# Varying a nanobody against a DUF4286 family protein

Our target is a DUF4286 family protein from Bacteroidota.

Here is its sequence: MIIYNTTFSVPKKLQEAFIDFIRDEYIPLSIQNNLLVEPRLTRVFSMDENGDTSYALEFKVFTIEALEQWNSTTGKELRLLISSKFGQEIQGFATLLHTVEL

And here is the starting nanobody, numbered sequentially along the chain: EVQLVESGGGLVKPGGSLRLSCAASGFTISYYDLFWFRQAPGKEREFVSAIDAFGFTKYADSVKGRFTISRDNAKNSLYLQMNSLRAEDTAVYYCVTQNPLEDDPPLYWGQGTLVTVSS

In silico complex, binder last:
Amino acid sequence: MIIYNTTFSVPKKLQEAFIDFIRDEYIPLSIQNNLLVEPRLTRVFSMDENGDTSYALEFKVFTIEALEQWNSTTGKELRLLISSKFGQEIQGFATLLHTVEL
Amino acid sequence: EVQLVESGGGLVKPGGSLRLSCAASGFTISYYDLFWFRQAPGKEREFVSAIDAFGFTKYADSVKGRFTISRDNAKNSLYLQMNSLRAEDTAVYYCVTQNPLEDDPPLYWGQGTLVTVSS
Repeated sequence: MIIYNTTFSVPKKLQEAFIDFIRDEYIPLSIQNNLLVEPRLTRVFSMDENGDTSYALEFKVFTIEALEQWNSTTGKELRLLISSKFGQEIQGFATLLHTVEL
Repeated sequence: EVQLVESGGGLVKPGGSLRLSCAASGFTISYYDLFWFRQAPGKEREFVSAIDAFGFTKYADSVKGRFTISRDNAKNSLYLQMNSLRAEDTAVYYCVTQNPLEDDPPLYWGQGTLVTVSS
């Protein structure tokens, strides 16, 4: 099981608009084709050096191939949508996580 | 062997543009995070821009709106389009890469290309 995480840096003035966008647009579009599932949005308690708040948006995906398929179409469209709505004021960076058995 | 070779640096007047290229060899960049860093004389290396394996981009505040990072996986190359250049952009620019799927992954650095912004 792979976790696709994207960490967004969000200025305080844009937090409400960002959360609305994630709930109403980003998540519904992301899960529409059933390649990504189980969305989870979390917020880091502390702010960064610029006063921005970090949000982590996680999805589960079964294979790298499914994630590549999702990213080449839906992921591309969503990155354009973020840029159109927020410009460069909200920036993301993706990381892949692998479940470690305990 | 992993190699990164930067090119496209040179002398340019303030307000001008340059396009930097970084050719990668010895590995395929497809699942790598890619970065530009720069180092001005007498200063520490500083982050300029990143493009992750999925296409998200980040920029330092000092270059937002002027610089655009891009990648071409088919050409195994990373680019930095620099517009509206200023004297403070004068530095050696480094291409940097990291495999995010490796445990404790090392950073791989190119040799750098000099950009001089001067009247």

Every structure and outcome we will discuss is a computed prediction, with nothing measured in an experiment.

## Trial 1: L101W

We begin in the binder's CDR3 with L101W, and predicted affinity rises. The leucine touches target L96, while the tryptophan also reaches I64 on a target helix. Covering more of this hydrophobic surface probably helps, even though binder Y31 loses target E68 and binder K58 loses target F93. This variant becomes the parent, the design we build on.

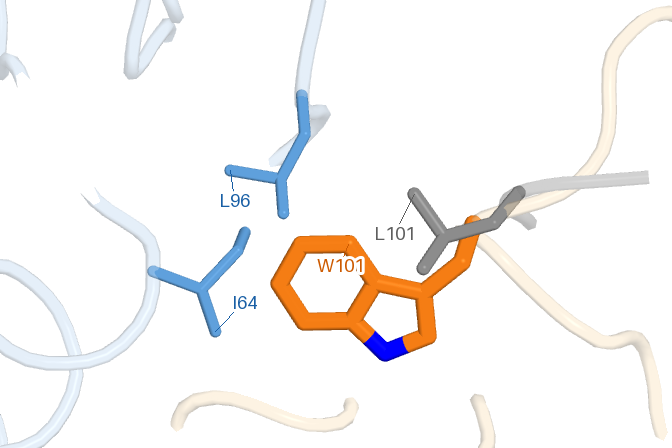
L101W beside target I64 and L96, with the old side chain in gray, the new one in orange and target residues in blue. The close-ups each come from a single predicted structure, whose polar contacts are dashed; the text goes by what most predictions agree on, which may be fewer bonds.

## Trial 2: F54L

Moving to CDR2, F54L is computed to be unfavorable. The phenylalanine sits among target Y4, L67, N71, A94 and L96, where helix and strands meet. Leucine reaches the same residues, so the contacts alone don't explain the drop. Perhaps a broad ring fills the space more snugly. We keep F54.

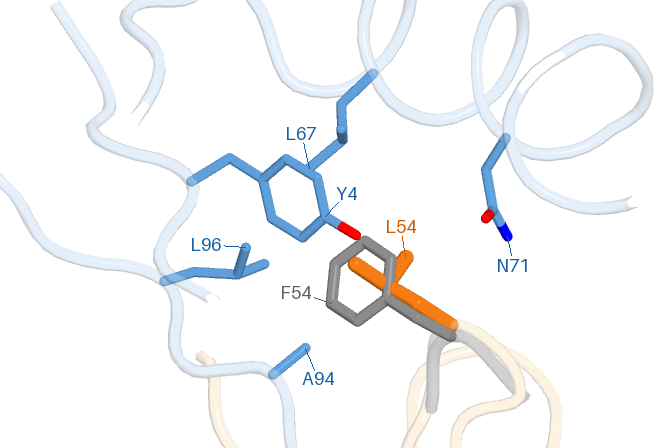
F54L among target Y4, L67, N71, A94 and L96.

## Trial 3: F56I

With F56I, in the same loop, predicted affinity falls. The phenylalanine lies against target T6, R79, G92 and A94, and isoleucine gives up A94. Binder Y59 and K64 gain contact with target Q91, but that apparently cannot make up for the smaller side chain. The parent stands.

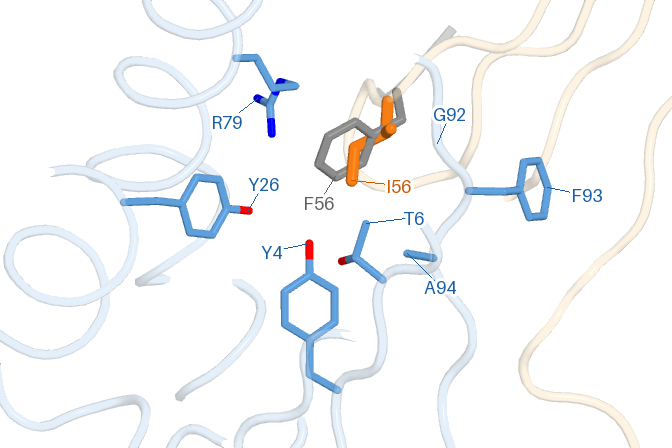
F56I with nearby target residues, including T6, R79, G92 and A94.

## Trial 4: F54E/T57N

The CDR2 pair F54E/T57N is computed to be strongly unfavorable, and we set it aside. The variant cannot be placed reliably on the target, so we have only the old contacts to reason from. Binder F54 occupies a largely hydrophobic pocket, while T57 just grazes target Q91 and G92. Burying a charge at 54 is the likelier problem, though neither mutation is tested alone.

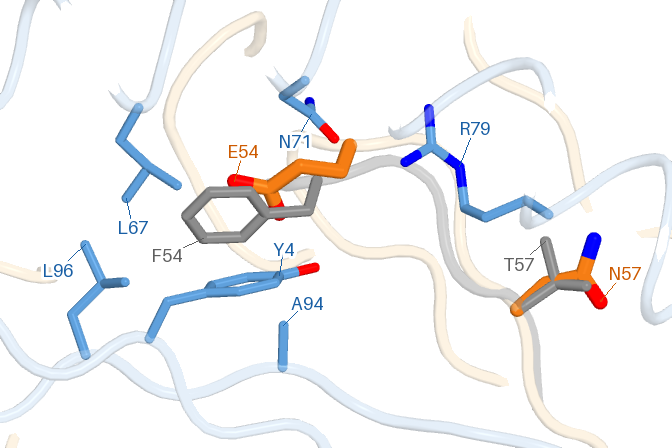
F54E/T57N laid onto the parent's pose, near target Y4, L67, N71 and L96.

## Trial 5: F56W/K58F

Predicted affinity rises with F56W/K58F, again in CDR2. Tryptophan at 56 keeps target T6, R79 and G92, lets go of A94, and extends to F8, Y26 and I82. It also forms a hydrogen bond to target Y4, something a phenylalanine ring has no polar group for. At 58, phenylalanine retains the lysine's contact with target Q91 and adds S9. Elsewhere, binder D61 loses its hydrogen bond to target N50.

The larger ring at 56 is an attractive explanation, but the result belongs to the pair. Both mutations enter the parent.

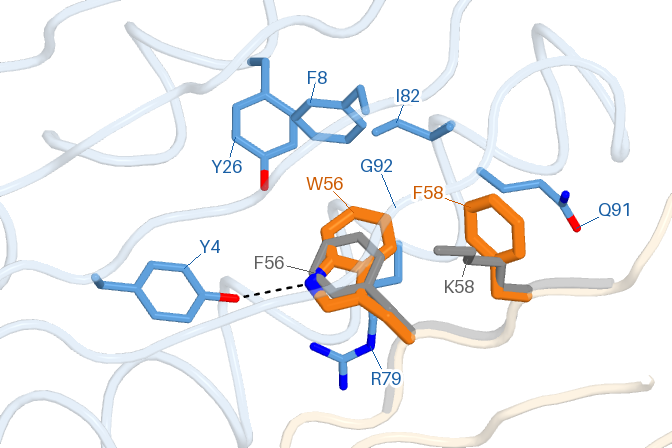
F56W/K58F with target Y4, F8, Y26, R79, I82, Q91 and G92.

## Trial 6: F54R/G55E/F58D/Y59R

Next comes F54R/G55E/F58D/Y59R, and predicted affinity falls steeply. In the parent, F54 fills its pocket, G55 skims target R79, F58 meets target S9 and Q91, and Y59 rests on target Q88. Now all these positions are charged, and no dependable binding geometry emerges. Stripping so much aromatic surface from CDR2 is a plausible cause, although we can't single out a mutation. None is kept.

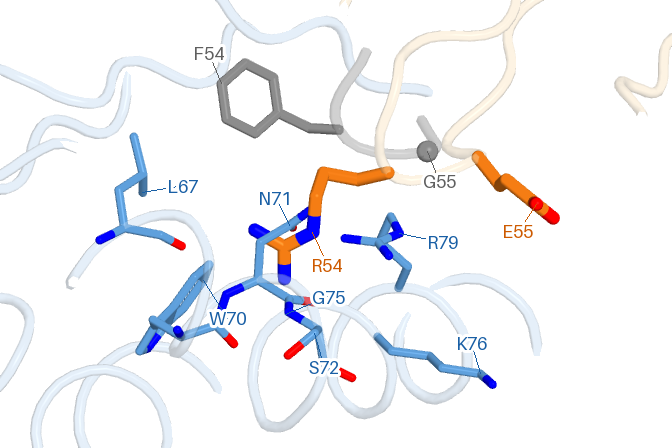
F54R and G55E laid onto the parent's pose, near target L67, N71 and R79.

## Trial 7: D33I/F58K

D33I/F58K, spanning CDR1 and CDR2, is computed to be unfavorable. Position 33 touches target F93 as either aspartate or isoleucine. Lysine at 58 leaves target S9 and Q91 for F93, which also gains binder W56 and loses binder F35. This reshuffling may be costly, but we can't say which mutation is responsible. We stay with the parent.

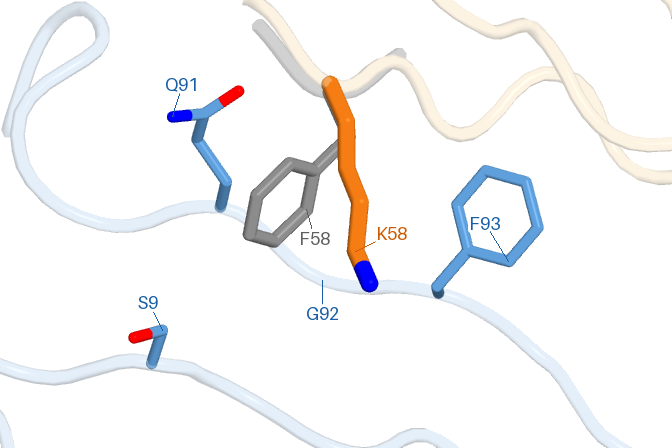
F58K beside target S9, Q91, G92 and F93.

## Trial 8: F58E

F58E leaves predicted affinity about where it was. Glutamate keeps target Q91 and exchanges S9 for F93. Binder D33, F35 and D52 come away from target F93 as W56 meets it, and binder T57 and F67 gain backbone hydrogen bonds to target G92 and Q88, respectively. These shifts may cancel out, and position 58 seems able to carry a charge. The parent retains F58.

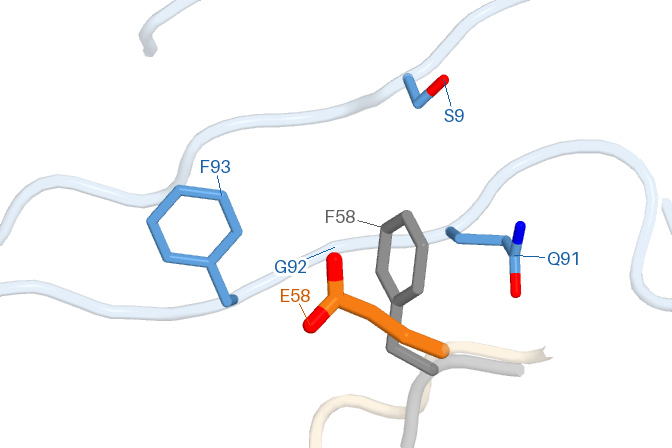
F58E beside target S9, Q91, G92 and F93.

## Trial 9: F54I

Back at position 54, predicted affinity falls with F54I. The backbone hydrogen bonds to target N71 and R79 survive, as do contacts with Y4 and A94. But the side chain no longer nestles against target L67, N71 or L96. Isoleucine, branched close to the backbone, presumably cannot span the pocket, and we leave it behind.

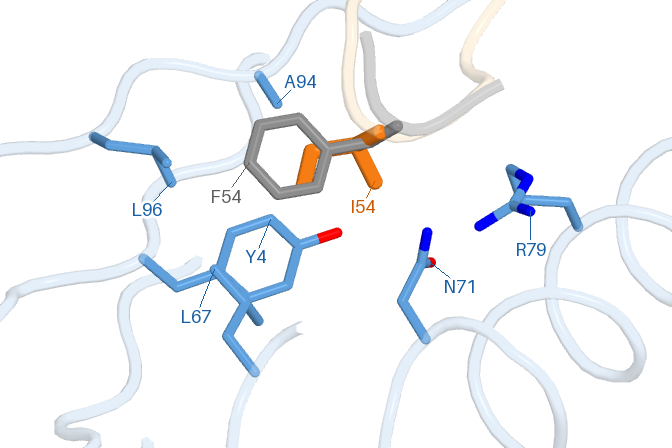
F54I among target Y4, L67, N71, R79, A94 and L96.

## Trial 10: F58V

F58V is computed to be roughly neutral, so the parent is unchanged. Valine touches target F93 in place of S9 and Q91. Together with the glutamate result, this suggests that a ring at 58 is dispensable, and points indirectly to W56 as the main contributor in trial 5.

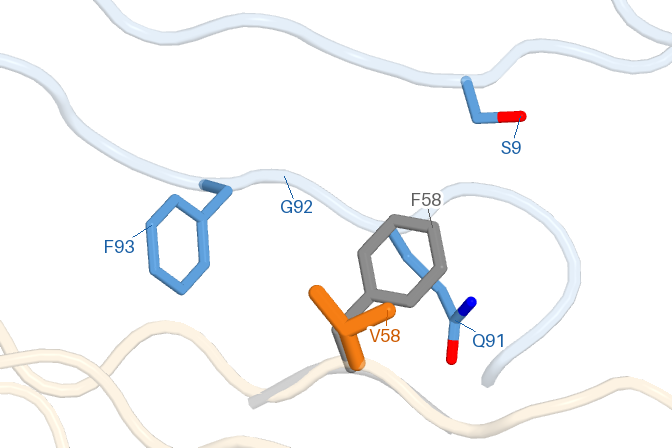
F58V beside target S9, Q91, G92 and F93.

## Trial 11: D52M/F54T/W56Q/F58N

With D52M/F54T/W56Q/F58N, predicted affinity falls a long way. The modelled complex is too uncertain for us to read new contacts. Chemically, methionine cannot reproduce the hydrogen bond from binder D52 to the backbone of target A94, and smaller polar groups replace the rings at 54, 56 and 58. Together these changes probably remove the core of the interface, and we discard them.

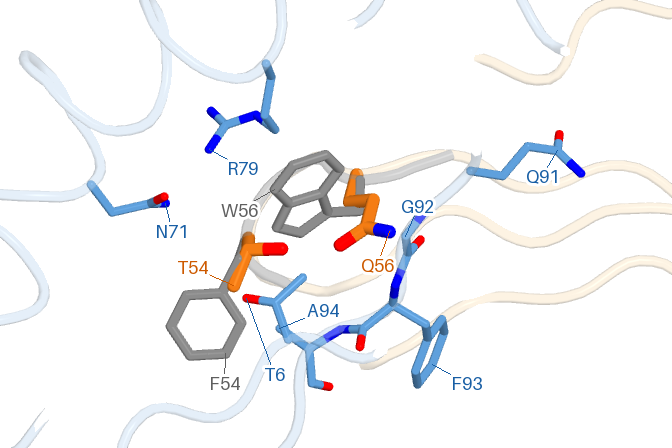
W56Q and F54T laid onto the parent's pose, near target T6, N71, R79 and A94.

## Trial 12: F54M/G55Y/F58Q/Y59L

Predicted affinity holds about steady with F54M/G55Y/F58Q/Y59L. Methionine at 54 keeps the phenylalanine's partners except target L96, and tyrosine at 55 leans on target R79, which glycine hardly reached. Glutamine at 58 shifts to target F93, while leucine at 59 preserves the contact with target Q88 and the backbone bond to Q91.

Binder Y31 also regains its hydrogen bond to target E68, and the packing around target F93 rearranges. Flexible methionine may be a passable substitute for the ring, or gains elsewhere may hide its cost. We keep the parent.

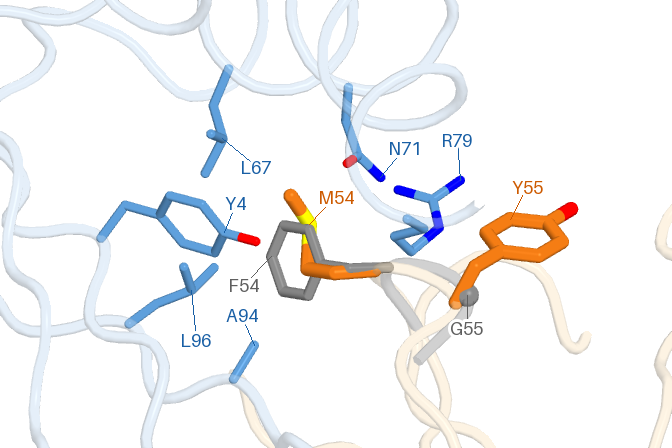
F54M and G55Y among target Y4, L67, N71, R79, A94 and L96.

## Trial 13: S30K/F54W/P100I/W101L

S30K/F54W/P100I/W101L, which alters all three CDRs, is computed to be strongly favorable. Serine at 30 had no stable partner, whereas lysine forms a salt bridge with target E68, and binder Y31 now hydrogen-bonds to that glutamate too. Tryptophan at 54 gives up target A94 but keeps the rest of the pocket and reaches I64 and E68 on the helix.

In CDR3, I100 only brushes target L96, where proline made no lasting contact, and the return to L101 loosens the hold on target I64 and L96. So the contacts point toward K30 and W54, without separating their effects. The whole set goes into the new parent.

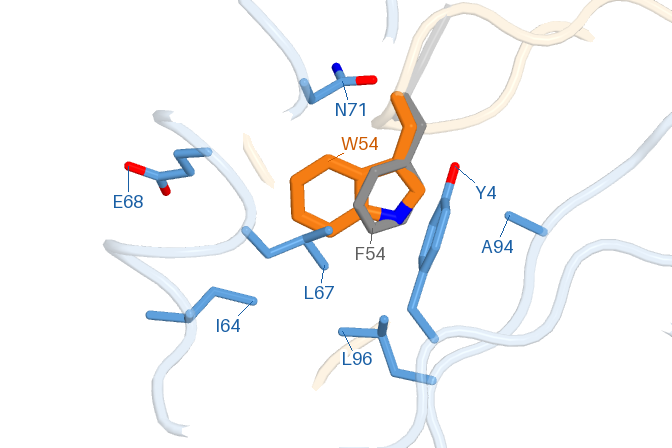
F54W among target Y4, I64, L67, E68, N71, A94 and L96.

## Trial 14: K30R/Y31F/L34D/P105G

For K30R/Y31F/L34D/P105G, predicted affinity falls. Arginine at 30 maintains the salt bridge. Phenylalanine at 31 still lies against target I64 and E68, but lacks the hydroxyl that bonded to E68. Binder positions 34 and 105 make no consistent target contact before or after. The cost could come from the missing hydrogen bond, a charge at the normally inward-facing position 34, or a floppier CDR3. We carry none of these forward.

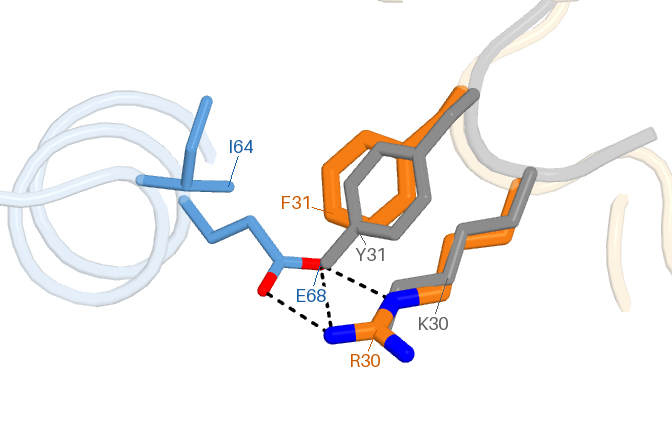
Y31F and K30R beside target I64 and E68.

## Trial 15: W54Y

The single mutation W54Y is computed to be unfavorable. Tyrosine keeps target Y4, L67, N71 and L96 and the backbone hydrogen bonds, but loses I64 and E68. We can infer that the reach of tryptophan's double ring matters, beyond simply being aromatic. W54 stays.

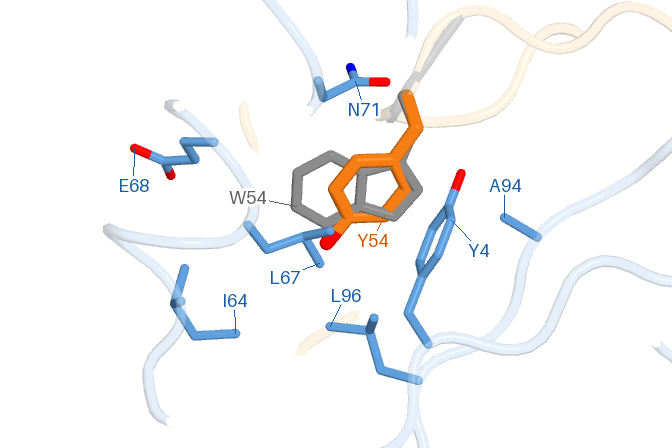
W54Y among target Y4, I64, L67, E68, N71, A94 and L96.

## Trial 16: K30S/W54F/F58K/N99S

Predicted affinity falls with K30S/W54F/F58K/N99S. Serine at 30 gives up the salt bridge, and phenylalanine at 54 trades target I64 and E68 for A94. Lysine at 58 moves from target S9 and Q91 to F93, while position 99 in CDR3 has no regular partner either way. The result fits a role for the contacts around target E68, though the mutations are not separated. The parent remains.

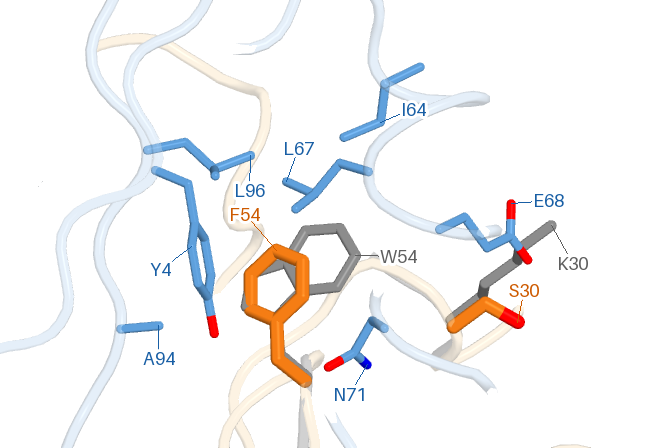
W54F and K30S with target residues including I64, E68 and A94.

## What this target wants from a binder

Our best design is the one from trial 13, with predicted affinity far above the start. It carries S30K/F54W/F56W/K58F/P100I, with position 101 back at leucine.

Here is its sequence: EVQLVESGGGLVKPGGSLRLSCAASGFTIKYYDLFWFRQAPGKEREFVSAIDAWGWTFYADSVKGRFTISRDNAKNSLYLQMNSLRAEDTAVYYCVTQNILEDDPPLYWGQGTLVTVSS

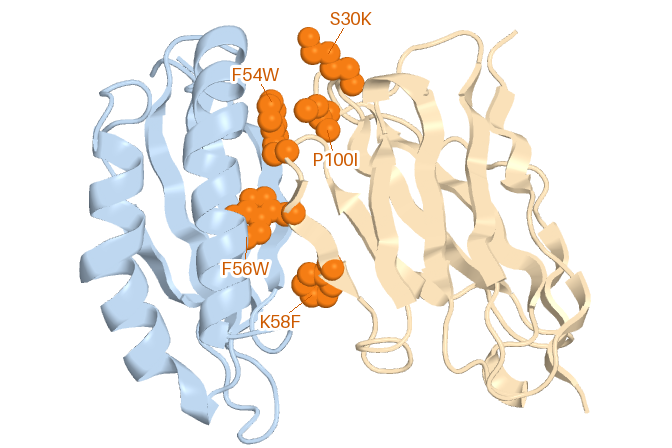
The whole final complex, with the target in pale blue, the binder in pale orange and side chains that differ from the start as orange spheres.

The predictions favor an interface centered on two CDR2 tryptophans. Binder W54 spans from target Y4 and L96 to the helix bearing I64 and E68. Binder W56 reaches target F8, Y26 and I82 and hydrogen-bonds to Y4. In CDR1, they favor a positive charge at 30 and a tyrosine at 31 facing target E68, although that evidence comes from combined mutations. Binder D33, F35, A50 and D52 surround target F93, with D52 also bonding to the backbone of target A94, but none is varied alone.

Position 58 is more forgiving, with phenylalanine, valine and glutamate computed to bind about equally. The changes to avoid, by these predictions, are shrinking the rings at 54 and 56 and, above all, replacing the aromatic core of CDR2 with charged or small polar side chains.